Student: A phenylalanine sits among the charged residues of a helical site on our target, an OmpH family outer membrane protein from Alphaproteobacteria.

The target: MMKYVFVYFSVMVSACSVLAQEKAEVQALRVCVANLDGIQKPYREKIEDQLAHIAEGFKGEFSTLEASLKKEKSELDAIKQKLQENPKTPEPEGFQQRLKTFEKNVQEALKKEENKRQVLQQMVADVEMKFSEALKEALKEVSNQEGYHLILPRGGVLEAKQSLDCTAQVESRLSLKNDMIFDALKVKNG

The starting minibinder, 85 residues long: SDDLLEFLRSAFRRHPRFLRYFIDFLWQELRFYELQPDVSEEDKRRARRAVLDVLRRILERYGDSFTPRQREYIQDSIRQFEALL

Predicted starting complex, target first:
């Protein structure tokens, strides 16, 4: 009788251990919700402000170049008019070379404008790529640090408890990557 | 040209103020083109129409992807170019 009681008790203890082990193996799904639009907004605003500063600098360079070319054109046109009005007036020495140099300088201005436009387009593409990569890395790092299985954008969630909010954690992690993002907006002289 | 329009669509959506700078560059490119000594008045009008056609294509193809303010700005730019024809 005592022998069968110990065997029965041992089986019951083993069954409880198996149930406890099975319960311990069931992991709770860890989910958070992040306001990704709110996180991204100040970055988009700062990117636009820096692109605006760069674009205004290019516009200033073009305005200076245009003023110089307009002055030269006015002087050349005045000489042409004097030659047409008085056919006996001798052509100034080097006038034809000055015309050719002016044409070359206008063509160079067009090329410079196209190049600066392409530089700005490349900066937009590069900063968007860097920002996308930085946000992806920040989300991955928050997921790994906190053990989240899933991070949902708030725009895709109808209702969630405030205790599920990880917006500040994502913002904090993303802020460590600011130099990587904004390095793409450094103007190269070219 | 379709590659340029695709890039512009994406850039204008993500960076609303970039639209202004793109249009400013088109104006500047036109002004430099028109300074060339061998460019006739007919050539100038043709160049103005080419810029106008770019703006019209952007609005026609991608207008629904832009904010009302961005669409209004493109339309205003089109009216300014039309006045030069």
């Amino acid at each position: 009788m005592m022998k069968y009681v110990f065997v029965y008790f041992s089986v019951m203890v083993s069954a409880c251990s198996v149930l406890a082990q099975e319960k311990a193996e069931v992991q709770a799904l860890r989910v958070c919700v992040a306001n990704l639009d709110g996180i991204q907004k100040p970055y988009r605003e700062k990117i636009e402000d820096q692109l605006a500063h760069i674009a205004e600098g290019f516009k200033g360079e073009f305005s200076t170049l245009e003023a110089s070319l307009k002055k030269e054109k006015s002087e050349l046109d005045a000489i042409k008019q004097k030659l047409q009005e008085n056919p006996k007036t001798p052509e100034p020495e080097g006038f034809q070379q000055r015309l050719k140099t002016f044409e070359k300088n206008v063509q160079e201005a067009l090329k410079k404008e196209e190049n600066k436009r392409q530089v700005l387009q490349q900066m937009v593409a590069d900063v968007e790529m860097k920002f996308s990569e930085a946000l992806k890395e920040a989300l991955k790092e928050v997921s790994n640090q906190e053990g989240y299985h899933l991070i949902l954008p708030r725009g895709g969630v109808l209702e969630a408890k405030q205790s599920l909010d990880c917006t500040a954690q994502v913002e904090s992690r993303l802020s460590l990557k600011n130099d990587m993002i904004f390095d793409a907006l450094k103007v190269k002289n070219g | 040209s379709d590659d340029l329009l695709e890039f512009l669509r994406s850039a204008f959506r993500r960076h609303p103020r970039f639209l202004r700078y793109f249009i400013d560059f088109l104006w500047q490119e036109l002004r430099f083109y028109e300074l060339q000594p061998d460019v006739s008045e007919e050539d100038k009008r043709r160049a103005r129409r080419a810029v106008l056609d770019v703006l019209r294509r952007i609005l026609e193809r991608y207008g629904d992807s832009f904010t009302p303010r961005q669409r209004e700005y493109i339309q205003d730019s089109i009216r300014q170019f039309e006045a030069l024809l």

Tutor: That is target Phe62. All structures here are models, and the effects on binding are predicted from them rather than measured. Each variant is built on the best design so far, the reference, and compared with it.

Student: Binder Phe22, in helix 2, grazes target Gln121. Is F22S expected to keep, gain or lose binding?

Tutor: Likely to keep it. Serine makes no lasting contact, and the ring probably adds little at the interface. The reference stays.

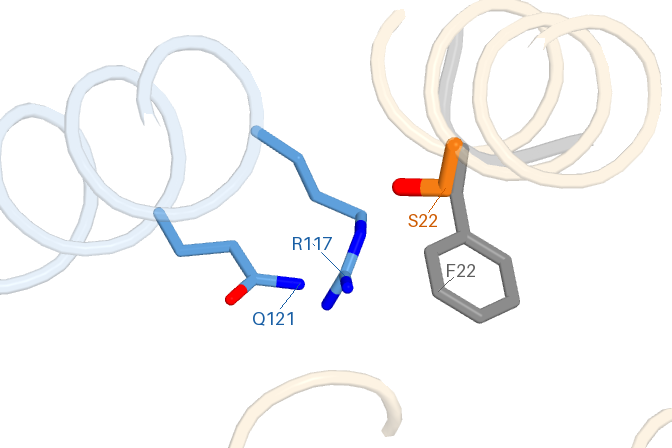
F22S beside target Arg117 and Gln121, with the old side chain gray, the new one orange and target residues blue. Here and below, any dashes link polar atoms that lie close in one sampled model; only those that persist from model to model count as bonds in the text.

Student: Evaluate Y33P, replacing a helix 2 tyrosine that brushes target Leu110: better, worse or equivalent?

Tutor: A far worse predicted binder, with no reliable placement on the target. Proline lacks a backbone NH and probably disrupts the helix.

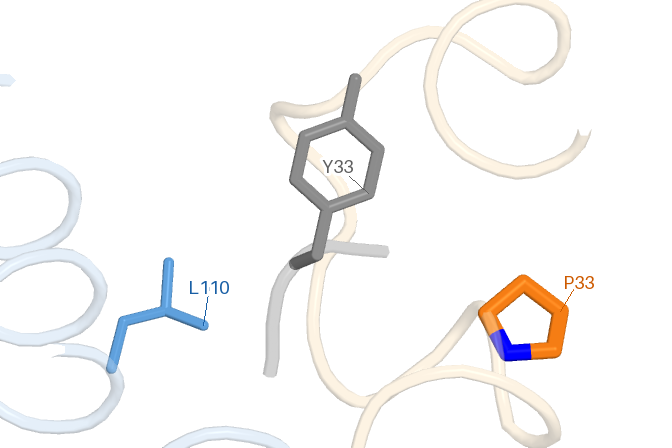
Y33P laid onto the earlier design's pose, near target Leu110.

Student: In helix 2, Tyr21 rests on target Ala52 and Ala55, and Leu35 on target Leu69, Lys70, Lys73 and Val106. Is Y21V with L35F stronger or weaker?

Tutor: Much weaker by prediction, with no convincing bound arrangement. Valine may leave a gap, or phenylalanine may crowd its neighbours; this pair cannot tell us which.

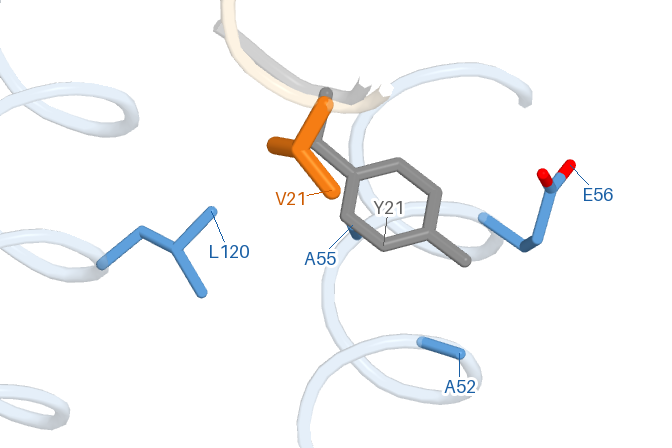
Y21V laid onto the earlier design's pose, near target Ala52 and Ala55.

Student: Glu29, in helix 2, pairs with target Arg117 but lies against target Glu113. Pro37, in the following loop, touches target Phe102 and Glu103. What is expected of E29S with P37I?

Tutor: Likely to gain binding, and both enter the reference. Ser29 still touches target Glu113, while Ile37 keeps proline's partners and adds a backbone hydrogen bond to target Glu103. Relief of charge repulsion, a better seated loop, or both could be responsible.

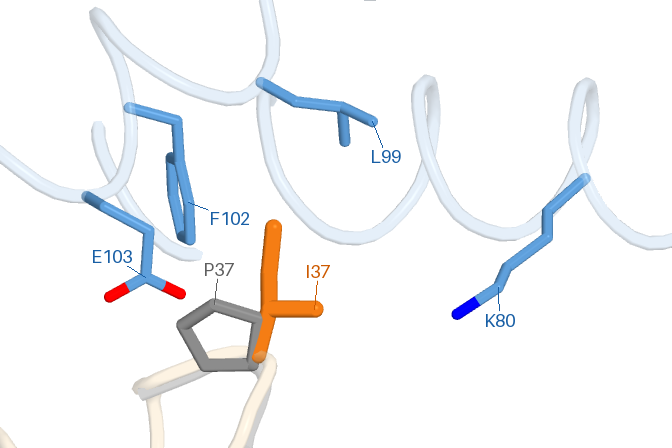
P37I with target Leu99, Phe102 and Glu103.

Student: Arg31, in helix 2, forms a salt bridge with target Glu66. How do you rate R31W?

Tutor: A worse binder in the model. Tryptophan lies against that glutamate but cannot pair with its charge, which likely explains the loss.

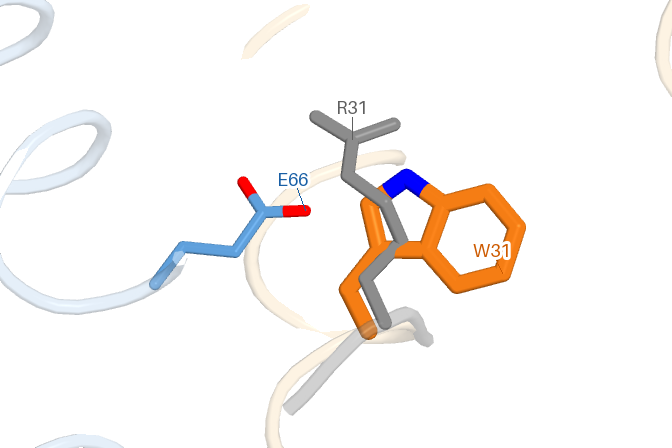
R31W with target Glu66.

Student: Phe25, in helix 2, nestles among target Phe58, Phe62, Arg117 and Leu120. Is F25K stronger or weaker?

Tutor: Predicted to be far weaker, and no dependable complex emerges. Burying a charge in this largely oily patch, beside an arginine, is probably costly.

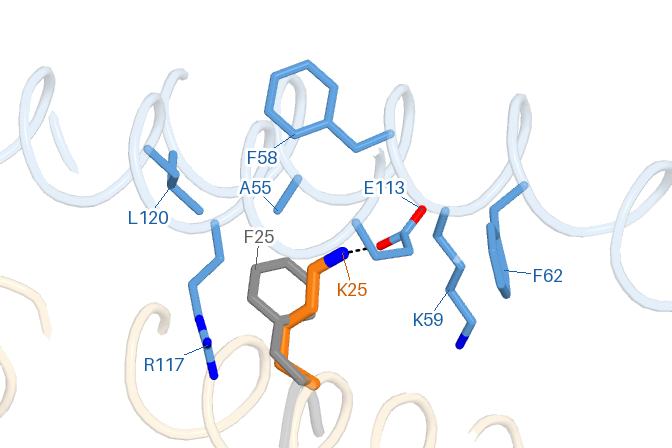
F25K with target Phe58, Phe62, Arg117 and Leu120.

Student: Gln28, in helix 2, touches target Phe62 and Glu113 and hydrogen bonds to target Glu66. Should Q28T keep, gain or lose binding?

Tutor: Likely to keep it. Threonine preserves the packing without the hydrogen bond, suggesting that bond is dispensable. The reference retains glutamine.

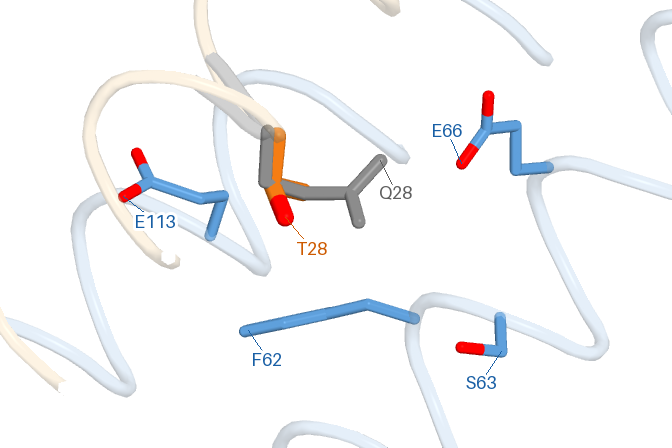
Q28T with target Phe62, Glu66 and Glu113.

Student: Phe7, in helix 1, covers target Gln121, Val124 and Ala125. Loop residue Gln36 touches target Val106 and hydrogen bonds to target Gln107. Evaluate F7M with Q36K.

Tutor: Equivalent in predicted binding, so neither is adopted. Methionine reaches only target Gln121, and lysine merely skims the surface. The lost contacts may matter little, though the two effects could offset each other.

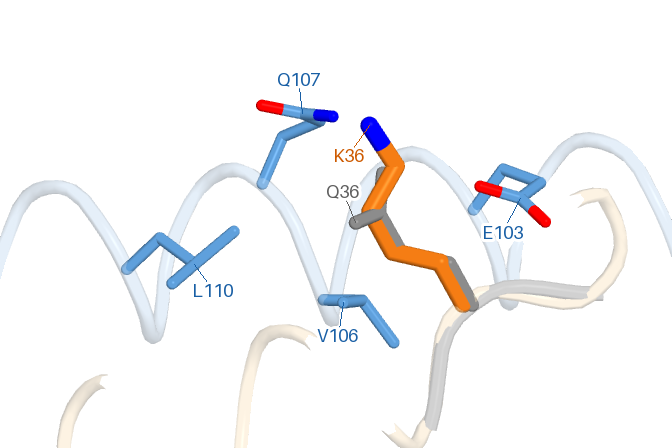
Q36K with target Glu103, Val106 and Gln107.

Student: Arg14, in helix 1, pairs with target Glu128 but sits near target Arg44. Is R14Y stronger or weaker?

Tutor: Neither; it is modelled about on par, and the reference stays. Tyrosine leans on both residues, perhaps because it carries no charge, and the lost attraction and repulsion may roughly cancel.

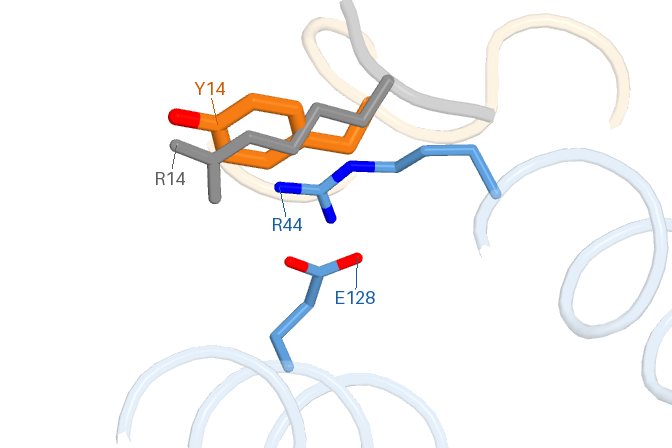
R14Y with target Arg44 and Glu128.

Student: Phe18, in helix 2, lies on target Leu120 and Val124. What is the expectation for F18Y?

Tutor: Likely to gain binding, and it joins the reference. Tyrosine touches the same pair with no new hydrogen bond evident, so the contacts do not explain the gain.

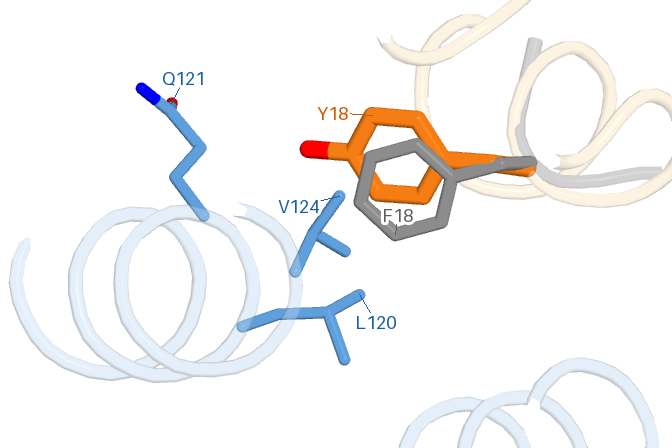
F18Y with target Leu120, Gln121 and Val124.

Student: Binder Gln28 still meets target Phe62, Glu66 and Glu113. Is Q28R better, worse or equivalent?

Tutor: A better predicted binder, and the new reference. Arginine keeps the packing and trades the hydrogen bond to target Glu66 for a salt bridge with target Glu113. A long, positive side chain seems to suit this acidic spot.

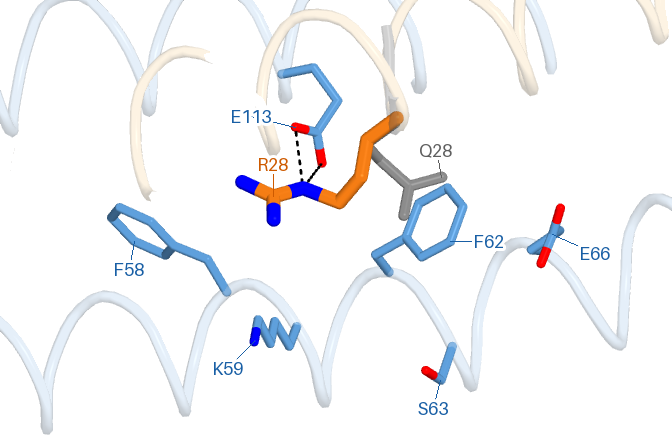
Q28R with target Phe62, Glu66 and Glu113.

Student: Binder Asp24, in helix 2, and binder Thr67, in a loop, have no persistent target contacts in the reference. Is D24I with T67S stronger or weaker?

Tutor: Far weaker by prediction, with no trustworthy pose. The reference's contacts do not explain this. Asp24 does pair with target Lys59 in the starting design, but neither replacement can be singled out.

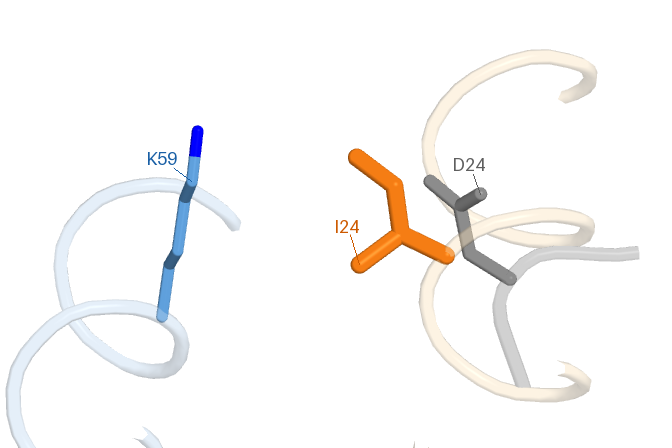
D24I with target Lys59.

Student: Binder Phe7 still covers target Gln121, Val124 and Ala125. Binder Tyr21 now touches target Leu51, Ala52, Ala55 and Leu120, and hydrogen bonds to the Ala52 backbone. Should F7K with Y21I keep, gain or lose binding?

Tutor: Likely to lose a great deal. Lysine pairs with target Glu114 but approaches the positive target Arg117, while isoleucine retains only target Leu51 and Ala55. Losing both rings plausibly strips away too much packing.

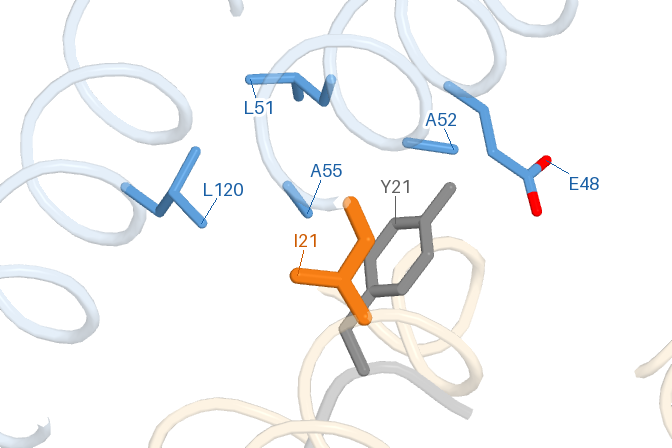
Y21I with target Leu51, Ala52, Ala55 and Leu120.

Student: Evaluate Q36R, replacing the loop glutamine that meets target Val106 and Gln107.

Tutor: A far worse binder in the model. Arginine gains a salt bridge with target Glu103 but drops the hydrogen bond to target Gln107, and binder Tyr21 and Phe25 lose some contacts. Since lysine is tolerated in the earlier pair, charge alone seems an unlikely cause; arginine may shift how the binder sits.

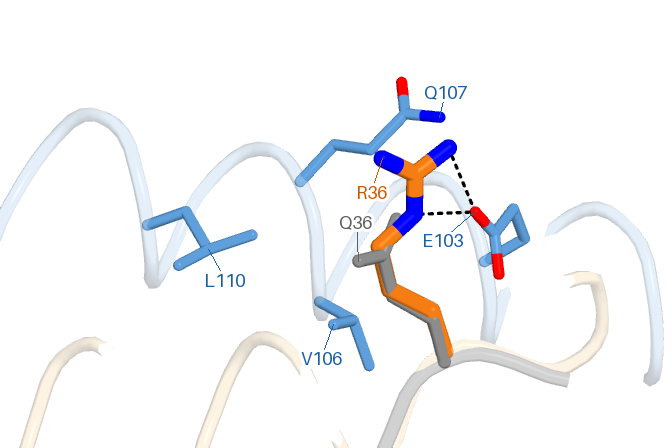
Q36R with target Glu103, Val106, Gln107 and Leu110.

Student: Y21V alone replaces the ring spanning target Leu51, Ala52, Ala55 and Leu120. Stronger or weaker?

Tutor: Predicted to be weaker. Valine reaches only target Ala55, and the backbone hydrogen bond disappears. Short, branched side chains apparently cannot span this surface, which fits both paired variants at this position too.

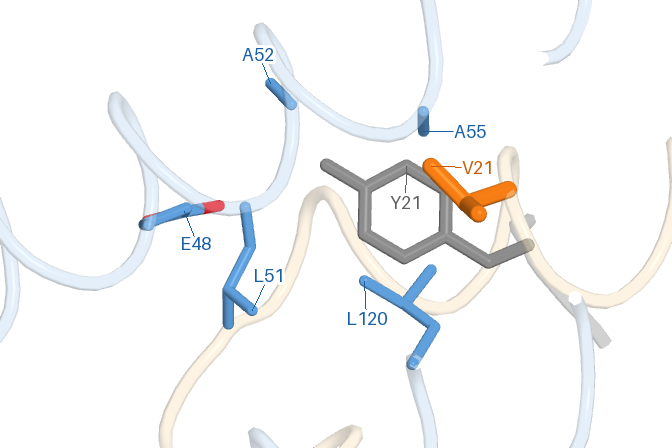
Y21V with target Leu51, Ala52, Ala55 and Leu120.

Student: Binder Arg69, in helix 4, has no regular partner on the target. What is expected of binding with R69K?

Tutor: Likely to hold steady. Lysine has no partner either, and keeping the charge away from the interface presumably changes little. The reference stays.

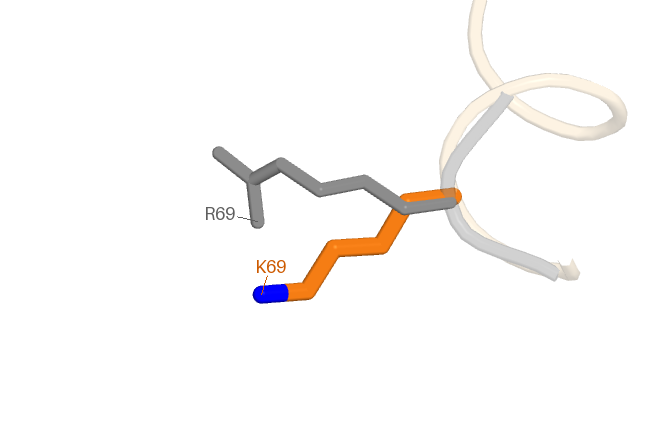
R69K, with no target residue close enough to draw.

Student: Binder Phe25 now sits against target Phe58, Lys116, Arg117 and Leu120. Is F25L better, worse or equivalent?

Tutor: A far worse predicted binder. Leucine keeps the other three partners but loses target Phe58, and binder Phe7 and Arg14 lose contacts too. Together with F25K, this suggests the site needs the ring's size and shape as well as its oiliness.

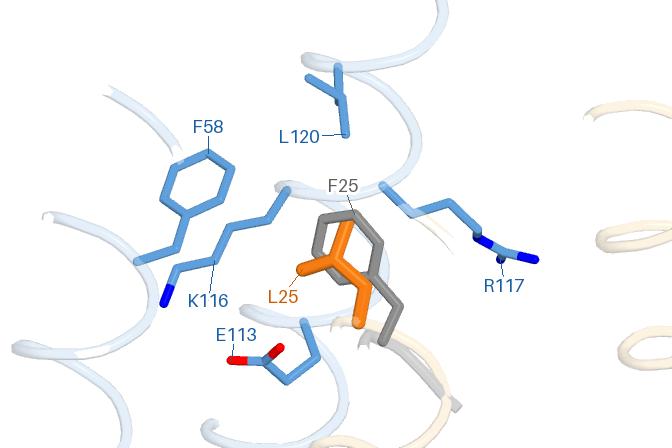
F25L with target Phe58, Lys116, Arg117 and Leu120.

Student: Which design comes out best overall?

Tutor: The one carrying F18Y, Q28R, E29S and P37I. It is predicted to bind far better than the start, with a confidently modelled interface.

Its sequence: SDDLLEFLRSAFRRHPRYLRYFIDFLWRSLRFYELQIDVSEEDKRRARRAVLDVLRRILERYGDSFTPRQREYIQDSIRQFEALL

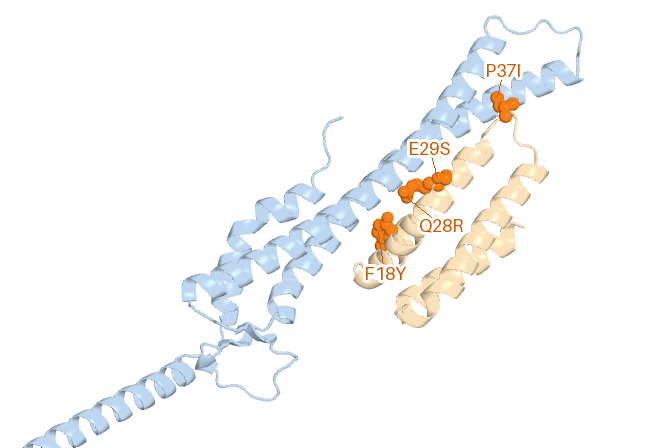
The final complex, with the target pale blue, the binder pale orange and side chains that differ from the start as orange spheres.

Student: What does this target want from a binder?

Tutor: The predictions favor an aromatic face on helix 2: Tyr18 on target Leu120 and Val124, Tyr21 across target Leu51, Ala52 and Ala55, and Phe25 against target Phe58. Binder Phe32 also packs widely around target Phe62, though no variant tests it. Beside these rings, they favor arginines at binder positions 28 and 31, paired with target Glu113 and Glu66 respectively, and the combination of a small, neutral Ser29 with a hydrophobic Ile37.

They tolerate the replacements tried at binder positions 14, 22 and 69. They argue against losing the rings at 21 or 25, proline at 33, tryptophan at 31, D24I combined with T67S, and arginine at 36, even though it offers a new salt bridge.